# Fitting an antibody to the lectin domain of rat CLEC9A

Exposed aromatic rings favor nonpolar cover, while charged groups are costly to bury without a partner. This site on rat C-type lectin domain family 9 member A (CLEC9A) mixes both, and the binder, an antibody Fv, must accommodate them side by side. All structures and binding effects here are a model's presumably reasonable estimates, not measurements.

Target sequence: NGKSCYYAFDRWETWNNSKKSCLKEGDSLLQIDSKEEMEFINLSIWKLKGGYEYWVGVFQDGPSGSWFWEDGSSPLSDLLPTDRQLSASQICGYLKDHTLISDNCSNWKYFICE

Starting design: VH: QVQLVQSGAEVKKPGSSVKVSCKASGGSKNSGAISWVRQAPGQGLEWMGSIASNNTYSNYAQKFQGRVTITADESTSTAYMELSSLRSEDTAVYYCARKDEEDGEHWGQGTLVTVSS VL: DIQMTQSPSSVSASVGDRVTITCRASQGIYSFLNWYQQKPGKAPKLLIYASDDLQSGVPSRFSGSGSGTDFTLTISSLQPEDFATYYCQQYYYGYTFGQGTKVEIK

This is the structural model for those sequences.
């Protein structure tokens, strides 16, 4: 967890509630700004629980819209969440193993704060 | 409104197993985690374990690891808790609870399980 | 597992009294703490989540505070329907409950 502290709870939440939980501690959902950061996170998660799904701070602006991190920046093109065919009003991104994947923001997953 | 209805009371012998069901009706199909909590007569609440509604994640209290299995069936909106190798100290009311997305937490009515020789 | 210790074990109080219940975690749990109310023969009811956030439909006389290891539930003016047993529960790692605090009529 280098200079940024990353942490997860033994608790499942929707994306919005995950965001609120991180904010309660003065933190935010994980934002991944580089391939190096992605590699570090995956090594850390492997030590904890591999194969689990973790909400991160990336979301889609509409069903076919662009992806954004919570600070308004765009993800690197090779880190964009992979698409799923979802009938949902809101689509958010989660981390599983080495990839970001889209899902209905209302589904329950672990989450990572930073 | 979500309603959680649990299976009826049971009387069991030591060494046997019990499986308690918890069926949800109403509410959203995108339900969250389901937890099992028990309460022995005159005692406090004791968390046993939890499972995500899609049966992907589970977590058990260390005390029950190896004796409890929690499962969920999304097609019937029903969760199950099975406790094996029953002892007299397992006599308790067993509750299921489900947290909905933004509507708070809902609890079943409780299921009394009595373990006696 | 993280141990949760409540104080006091019971409180004898009158309608209108201010009641304070404390809960201490065996290690830091940030603000991941719930408070529940339970009446005899009934399932528990969530009052406070995230240490100090009031659950929808819960009267404003209930409030919570604290972070880290020390937490407090306060009932600002006790009502007849508030005589019950109260539990804290941490959800930082696992979901352990405190042993309960019974609030009784004086």

Binder residues carry HC (heavy chain) or LC (light chain), and unprefixed residues belong to the target. Numbering is sequential along each chain.

## 1. HC Gly32Thr + LC Tyr91Leu

HC Gly32 grazes Trp108, and LC Tyr91 lies against Arg11. In summary, the pair is a predicted setback. No reliable binding pose emerges, so contacts cannot show which mutation is responsible.

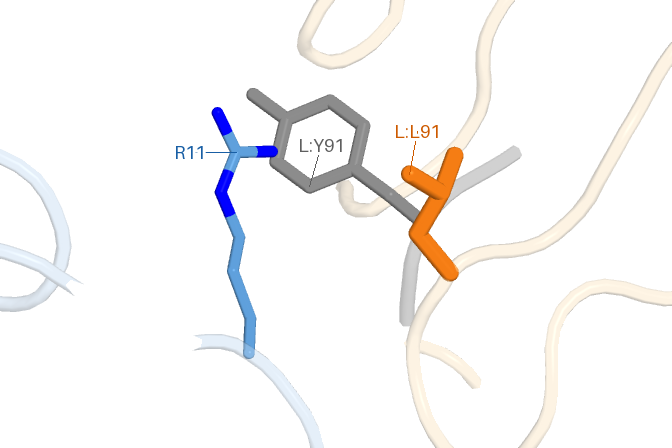
LC Tyr91Leu beside Arg11, with the old side chain gray, the new one orange and the target blue. Dashes in these pictures mark polar contacts in a single prediction; a bond that most other predictions lack is treated as absent in the text.

## 2. HC Gly32Ala

Now the glycine near Trp108 changes alone. Against the starting design, the predicted advantage goes to the variant, which is kept. Alanine still only brushes Trp108, but HC Ser31 and HC Glu101 gain hydrogen bonds to Asn107 and Asn16, respectively, while others to Asp10 and Glu25 disappear. The methyl group may act by restricting the loop's backbone.

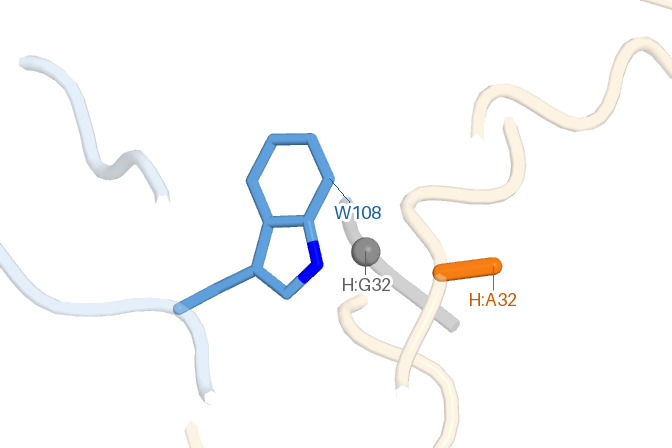
HC Gly32Ala beside Trp108.

## 3. HC Tyr57Val + LC Tyr91Phe

HC Tyr57 touches Trp12, Tyr52, Lys109 and Tyr110 and hydrogen-bonds to Glu53's backbone. LC Tyr91 meets Arg11 through packing and a backbone hydrogen bond. The computed verdict is greatly reduced binding. The pose is uncertain, and losing either the HC ring or the LC hydroxyl could contribute.

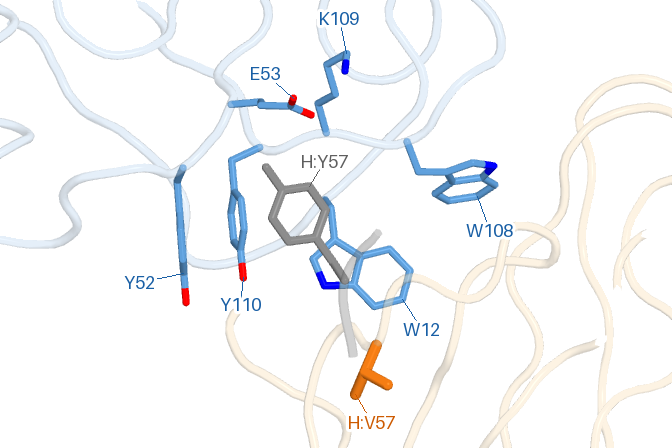
HC Tyr57Val, overlaid on the earlier pose, near Trp12, Tyr52, Glu53 and Tyr110.

## 4. HC Ala52Leu + HC Asn54His

HC Ala52 scarcely reaches Trp12 and Trp108, and HC Asn54 skims Asn107. This variant is predicted to bind more tightly than the best design so far, and both mutations stay. Leucine now contacts both tryptophans, and histidine rests against Asn107 and Trp108. Together they probably fill space around the exposed rings.

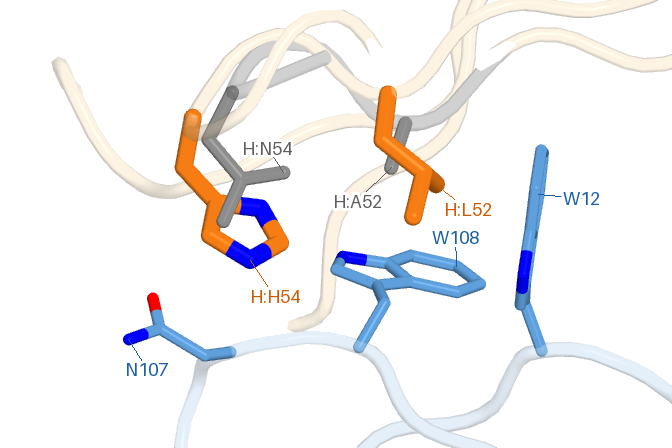
HC Ala52Leu + HC Asn54His with Trp12, Asn107 and Trp108.

## 5. HC His54Asn + LC Tyr30Pro

HC His54 covers Asn107 and Trp108, while LC Tyr30 touches Phe9 and Glu25. The pair is expected to impair binding. Asparagine holds no lasting contact, and proline only grazes Glu25, so lost packing on either chain could explain the decline.

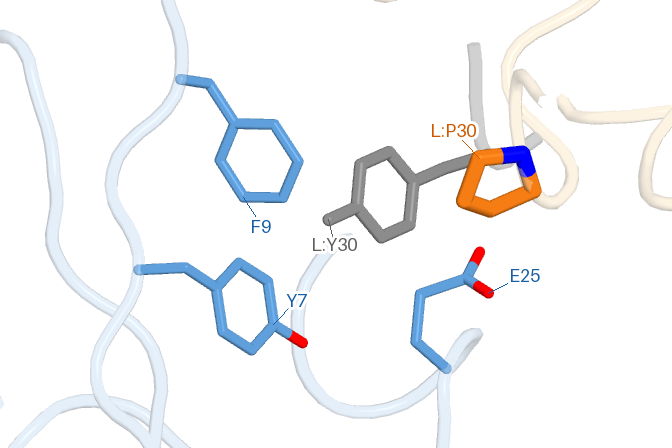
LC Tyr30Pro near Tyr7, Phe9 and Glu25.

## 6. HC Glu101Ala + LC Tyr30Trp

HC Glu101 hydrogen-bonds to Thr14, Asn16 and Ser106, and LC Tyr30 meets Phe9 and Glu25. Introducing both mutations lowers predicted affinity. Tryptophan keeps tyrosine's partners and adds Tyr7, whereas alanine loses the glutamate's hydrogen bonds, which seems the likelier cost.

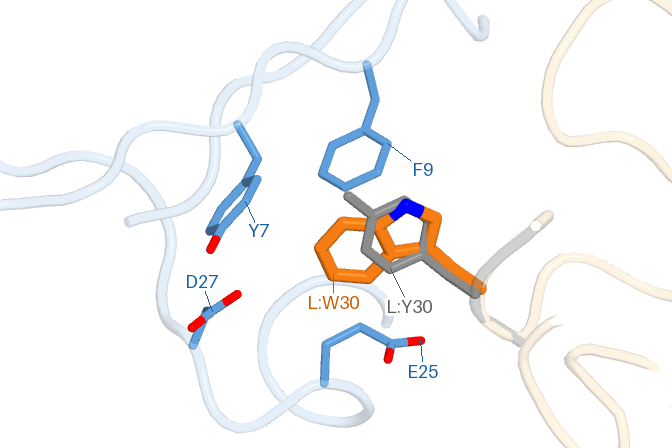
LC Tyr30Trp near Tyr7, Phe9, Glu25 and Asp27.

## 7. HC Leu52Pro + HC His54Gln + LC Tyr30Gly

The HC residues together cover Trp12, Asn107 and Trp108, and LC Tyr30 contacts Phe9 and Glu25. The prediction amounts to a large setback. No dependable pose remains. Proline and glycine may both remove packing and alter loop shape, but the mutations' effects cannot be separated.

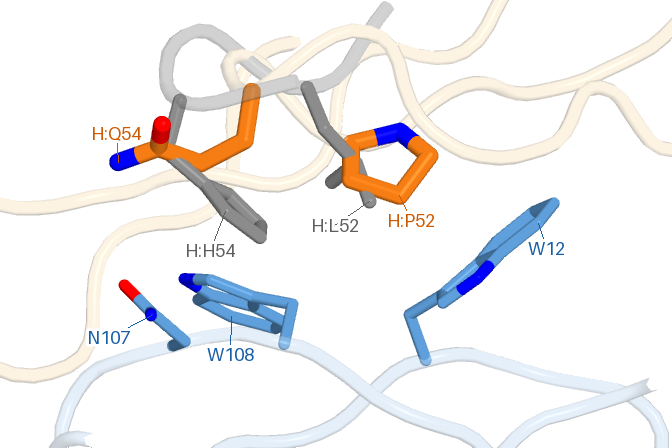
HC Leu52Pro + HC His54Gln with Trp12, Asn107 and Trp108.

## 8. HC Asp100Gly + LC Asp52Ile

HC Asp100 brushes Trp108, and LC Asp52 forms a salt bridge with Lys24. The modelled advantage lies heavily with the best design so far. The variant cannot be placed reliably. Isoleucine cannot pair with lysine's charge, and glycine may loosen the HC loop.

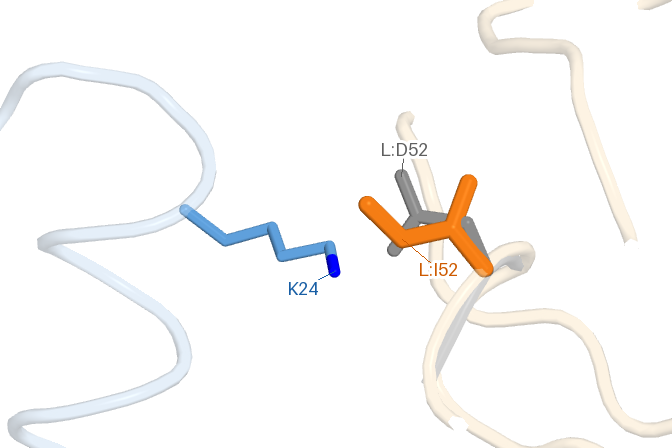
LC Asp52Ile, overlaid on the earlier pose, beside Lys24.

## 9. HC Ala33Leu + HC Asp103Asn

HC Ala33 touches Trp108, while HC Asp103 has no persistent target contact. The predicted verdict is improved binding, and both mutations are carried forward. Leucine spans Trp12 and Trp108, plausibly extending their nonpolar cover. Asparagine also lacks a steady contact, though removing a charge could help indirectly.

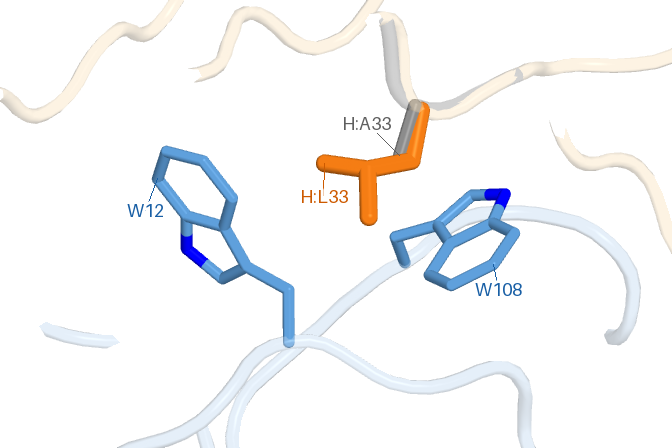
HC Ala33Leu with Trp12 and Trp108.

## 10. HC Tyr57Lys + HC Asn59Glu + LC Phe32Ala

Both HC residues lie against Trp12, and LC Phe32 contacts Phe9, Arg11, Ser21 and Phe111. This variant is computed to bind more tightly and becomes the best design so far. Lysine and glutamate still meet Trp12, alanine merely grazes Arg11, and LC Tyr30 gains Tyr7. With so much packing lost, the contacts do not readily explain the gain.

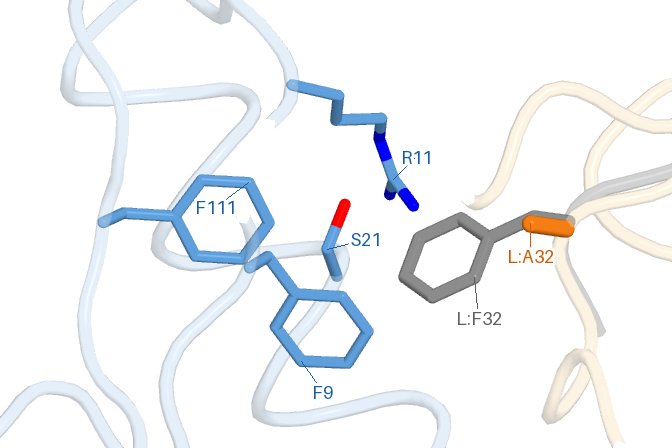
LC Phe32Ala among Phe9, Arg11, Ser21 and Phe111.

## 11. HC Ser31Lys + LC Asp52Glu

HC Ser31 hydrogen-bonds to Asn107 and makes a backbone hydrogen bond with Trp108. LC Asp52 pairs with Lys24. The mutations are expected to impair binding severely. Yet those interactions survive, and lysine adds a bond to Ser106. Elsewhere, HC Glu101 loses its bond to Ser106 and LC Ala50 its backbone bond to Lys24, suggesting that the longer side chains disturb their neighbors.

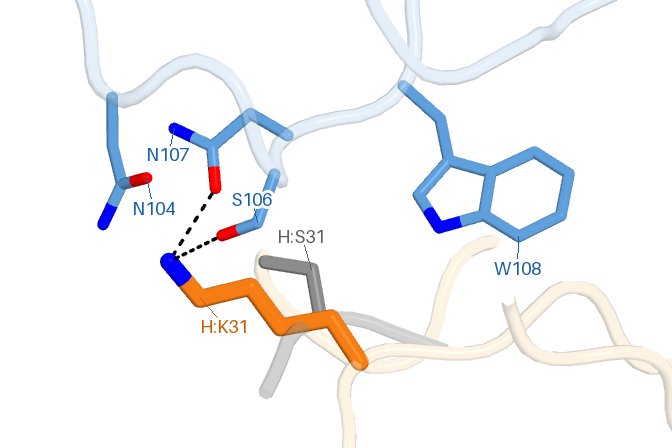
HC Ser31Lys near Ser106, Asn107 and Trp108.

## 12. HC Leu52Ile + HC Lys99Arg + LC Tyr91Arg

HC Leu52 touches Trp12 and Trp108, HC Lys99 touches Trp108, and LC Tyr91 meets Arg11. Introducing these mutations lowers modelled affinity. Those contacts persist, and HC Arg99 gains a salt bridge with Glu13. However, HC Ser31 loses its Asn107 bond and HC His54 its Trp108 packing, which may outweigh the gains. Placing arginine beside Arg11 could also cost.

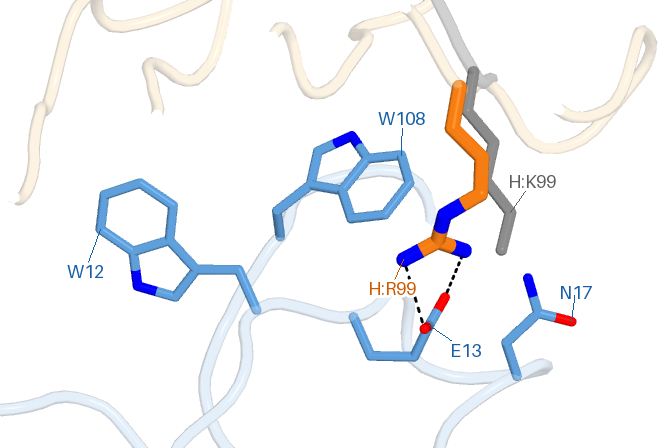
HC Lys99Arg near Trp12, Glu13 and Trp108.

## 13. LC Tyr30Lys

LC Tyr30 rests against Tyr7, Phe9 and Glu25. In sum, this mutation is a predicted setback. Lysine reaches the same residues but forms no salt bridge with Glu25. A flexible, charged chain probably suits the aromatic patch less well than a ring does.

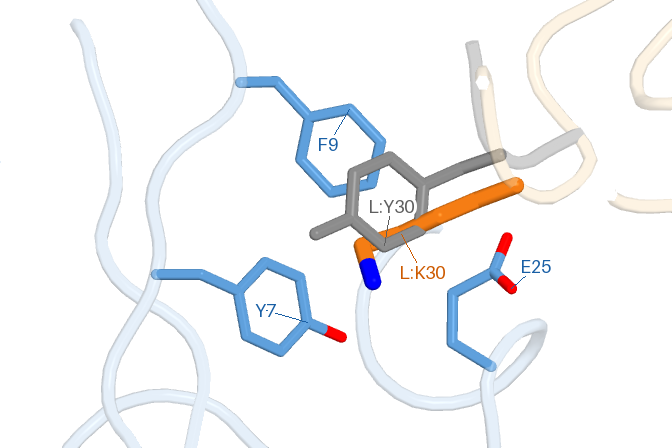
LC Tyr30Lys with Tyr7, Phe9 and Glu25.

## 14. LC Tyr30Phe + LC Tyr91Trp

LC Tyr30 covers Tyr7, Phe9 and Glu25, and LC Tyr91 adjoins Arg11. The computed comparison strongly favors the best design so far. Both new rings keep these partners, although LC Ala50 loses its backbone bond to Lys24. Lost hydroxyls or added bulk may matter, but the contacts hardly explain so large a drop.

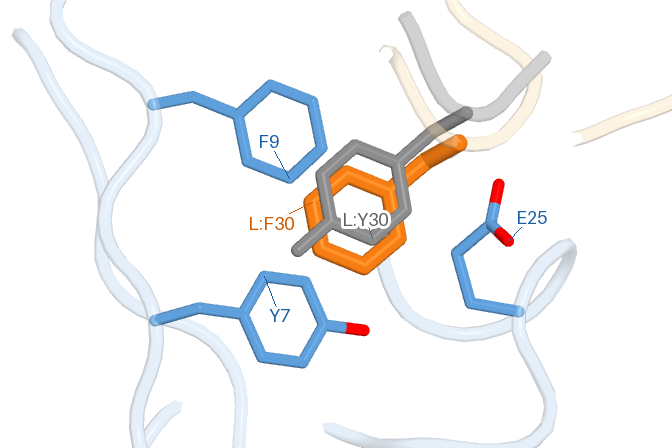
LC Tyr30Phe with Tyr7, Phe9 and Glu25.

## 15. HC Leu52Ile + HC Glu101Lys

HC Leu52 spans Trp12 and Trp108, and HC Glu101 bonds to Thr14, Asn16 and Ser106. The modelled verdict is reduced binding. Isoleucine keeps both tryptophans, but lysine trades the polar network for a backbone hydrogen bond to Asn17. HC Ser31 and HC His54 suffer the same losses as in variant 12, which shares the isoleucine, so either mutation may contribute.

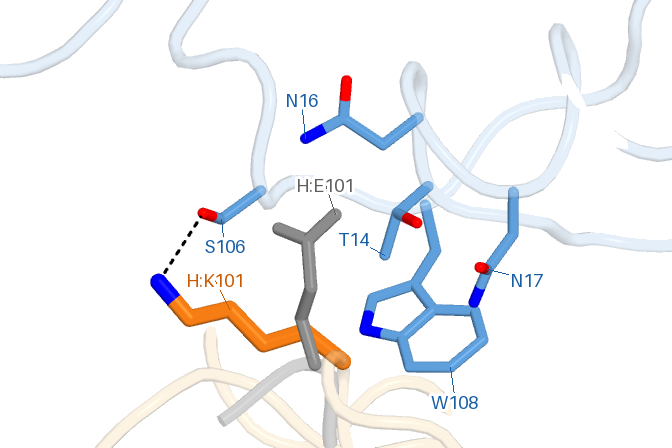
HC Glu101Lys near Thr14, Asn16, Asn17 and Ser106.

## 16. HC Leu52Val + LC Ser31Trp

HC Leu52 covers both tryptophans, while LC Ser31 touches Lys24 and hydrogen-bonds to Glu25. This variant is predicted to bind far less tightly. Valine keeps leucine's partners. The new tryptophan contacts Phe9, Ser21, Lys24 and Glu25 without serine's hydrogen bonds, and HC Ser31 loses its Asn107 bond. The extra packing apparently cannot compensate.

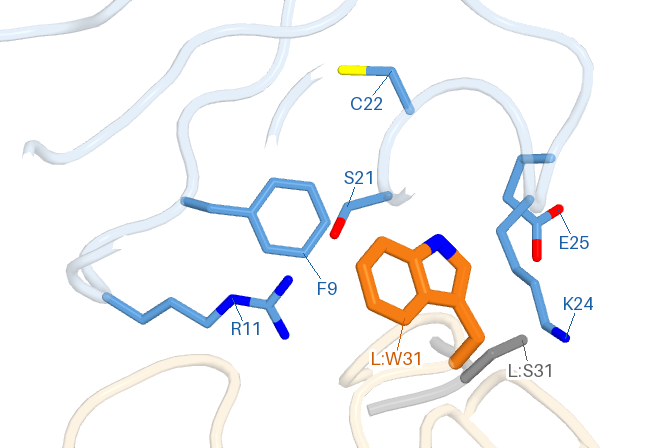
LC Ser31Trp among Phe9, Ser21, Lys24 and Glu25.

## 17. HC Ser50Thr + LC Tyr91Asp

HC Ser50 skims Trp12, and LC Tyr91 lies against Arg11. By prediction, the pair impairs binding. Threonine packs against Trp12, and aspartate forms a salt bridge with Arg11. However, HC Ser31 loses its Asn107 bond, and HC His54 leaves Asn107 and Trp108, perhaps because the binder shifts.

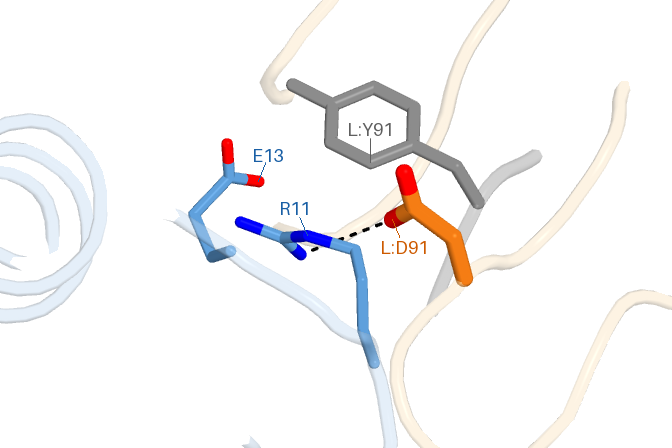
LC Tyr91Asp near Arg11 and Glu13.

## 18. LC Tyr30Trp

LC Tyr30 contacts Tyr7, Phe9 and Glu25. Introducing tryptophan keeps predicted affinity about the same, and tyrosine stays. The larger ring meets the same partners, so either seems adequate. This points toward HC Glu101Ala as the cost in variant 6, although the background differs.

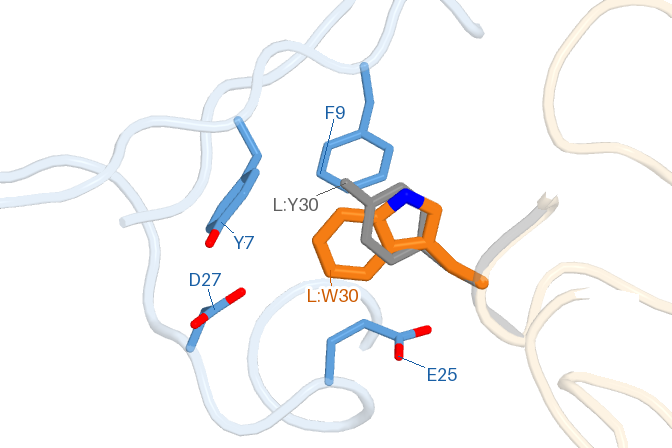
LC Tyr30Trp with Tyr7, Phe9, Glu25 and Asp27.

## What the target asks of a binder

Variant 10 is the overall best, with a confidently modelled interface and far better predicted binding than the start. It carries HC Gly32Ala + HC Ala33Leu + HC Ala52Leu + HC Asn54His + HC Tyr57Lys + HC Asn59Glu + HC Asp103Asn + LC Phe32Ala.

Final design: VH: QVQLVQSGAEVKKPGSSVKVSCKASGGSKNSALISWVRQAPGQGLEWMGSILSHNTKSEYAQKFQGRVTITADESTSTAYMELSSLRSEDTAVYYCARKDEENGEHWGQGTLVTVSS VL: DIQMTQSPSSVSASVGDRVTITCRASQGIYSALNWYQQKPGKAPKLLIYASDDLQSGVPSRFSGSGSGTDFTLTISSLQPEDFATYYCQQYYYGYTFGQGTKVEIK

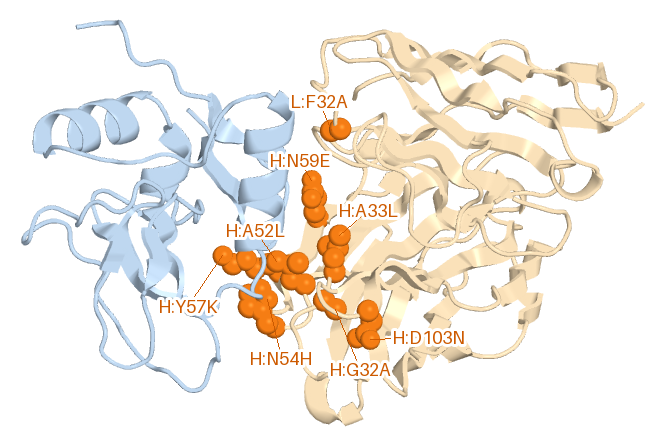
The final complex, with the target pale blue, the binder pale orange and side chains that differ from the start as orange spheres.

The predictions favor covering Trp12 and Trp108 with leucines at HC 33 and 52 and histidine at HC 54, with alanine nearby at HC 32. Around this core, they favor keeping the hydrogen bonds from HC Ser31 to Asn107 and from HC Glu101 to Thr14, Asn16 and Ser106.

On the light chain, they favor tyrosine or tryptophan at LC 30 against Tyr7 and Phe9, a small hydrogen-bonding residue at LC 31 for Glu25, aspartates at LC 52 and 53 for Lys24, and tyrosine at LC 91 beside Arg11. Most of these preferences rest on contacts and combined mutations, so individual credit remains uncertain.

The predictions discourage lysine at LC 30 and, more tentatively, new prolines or glycines in the contact loops. They also discourage adding bulk or salt bridges at the expense of the existing hydrogen bonds and the cover over Trp108.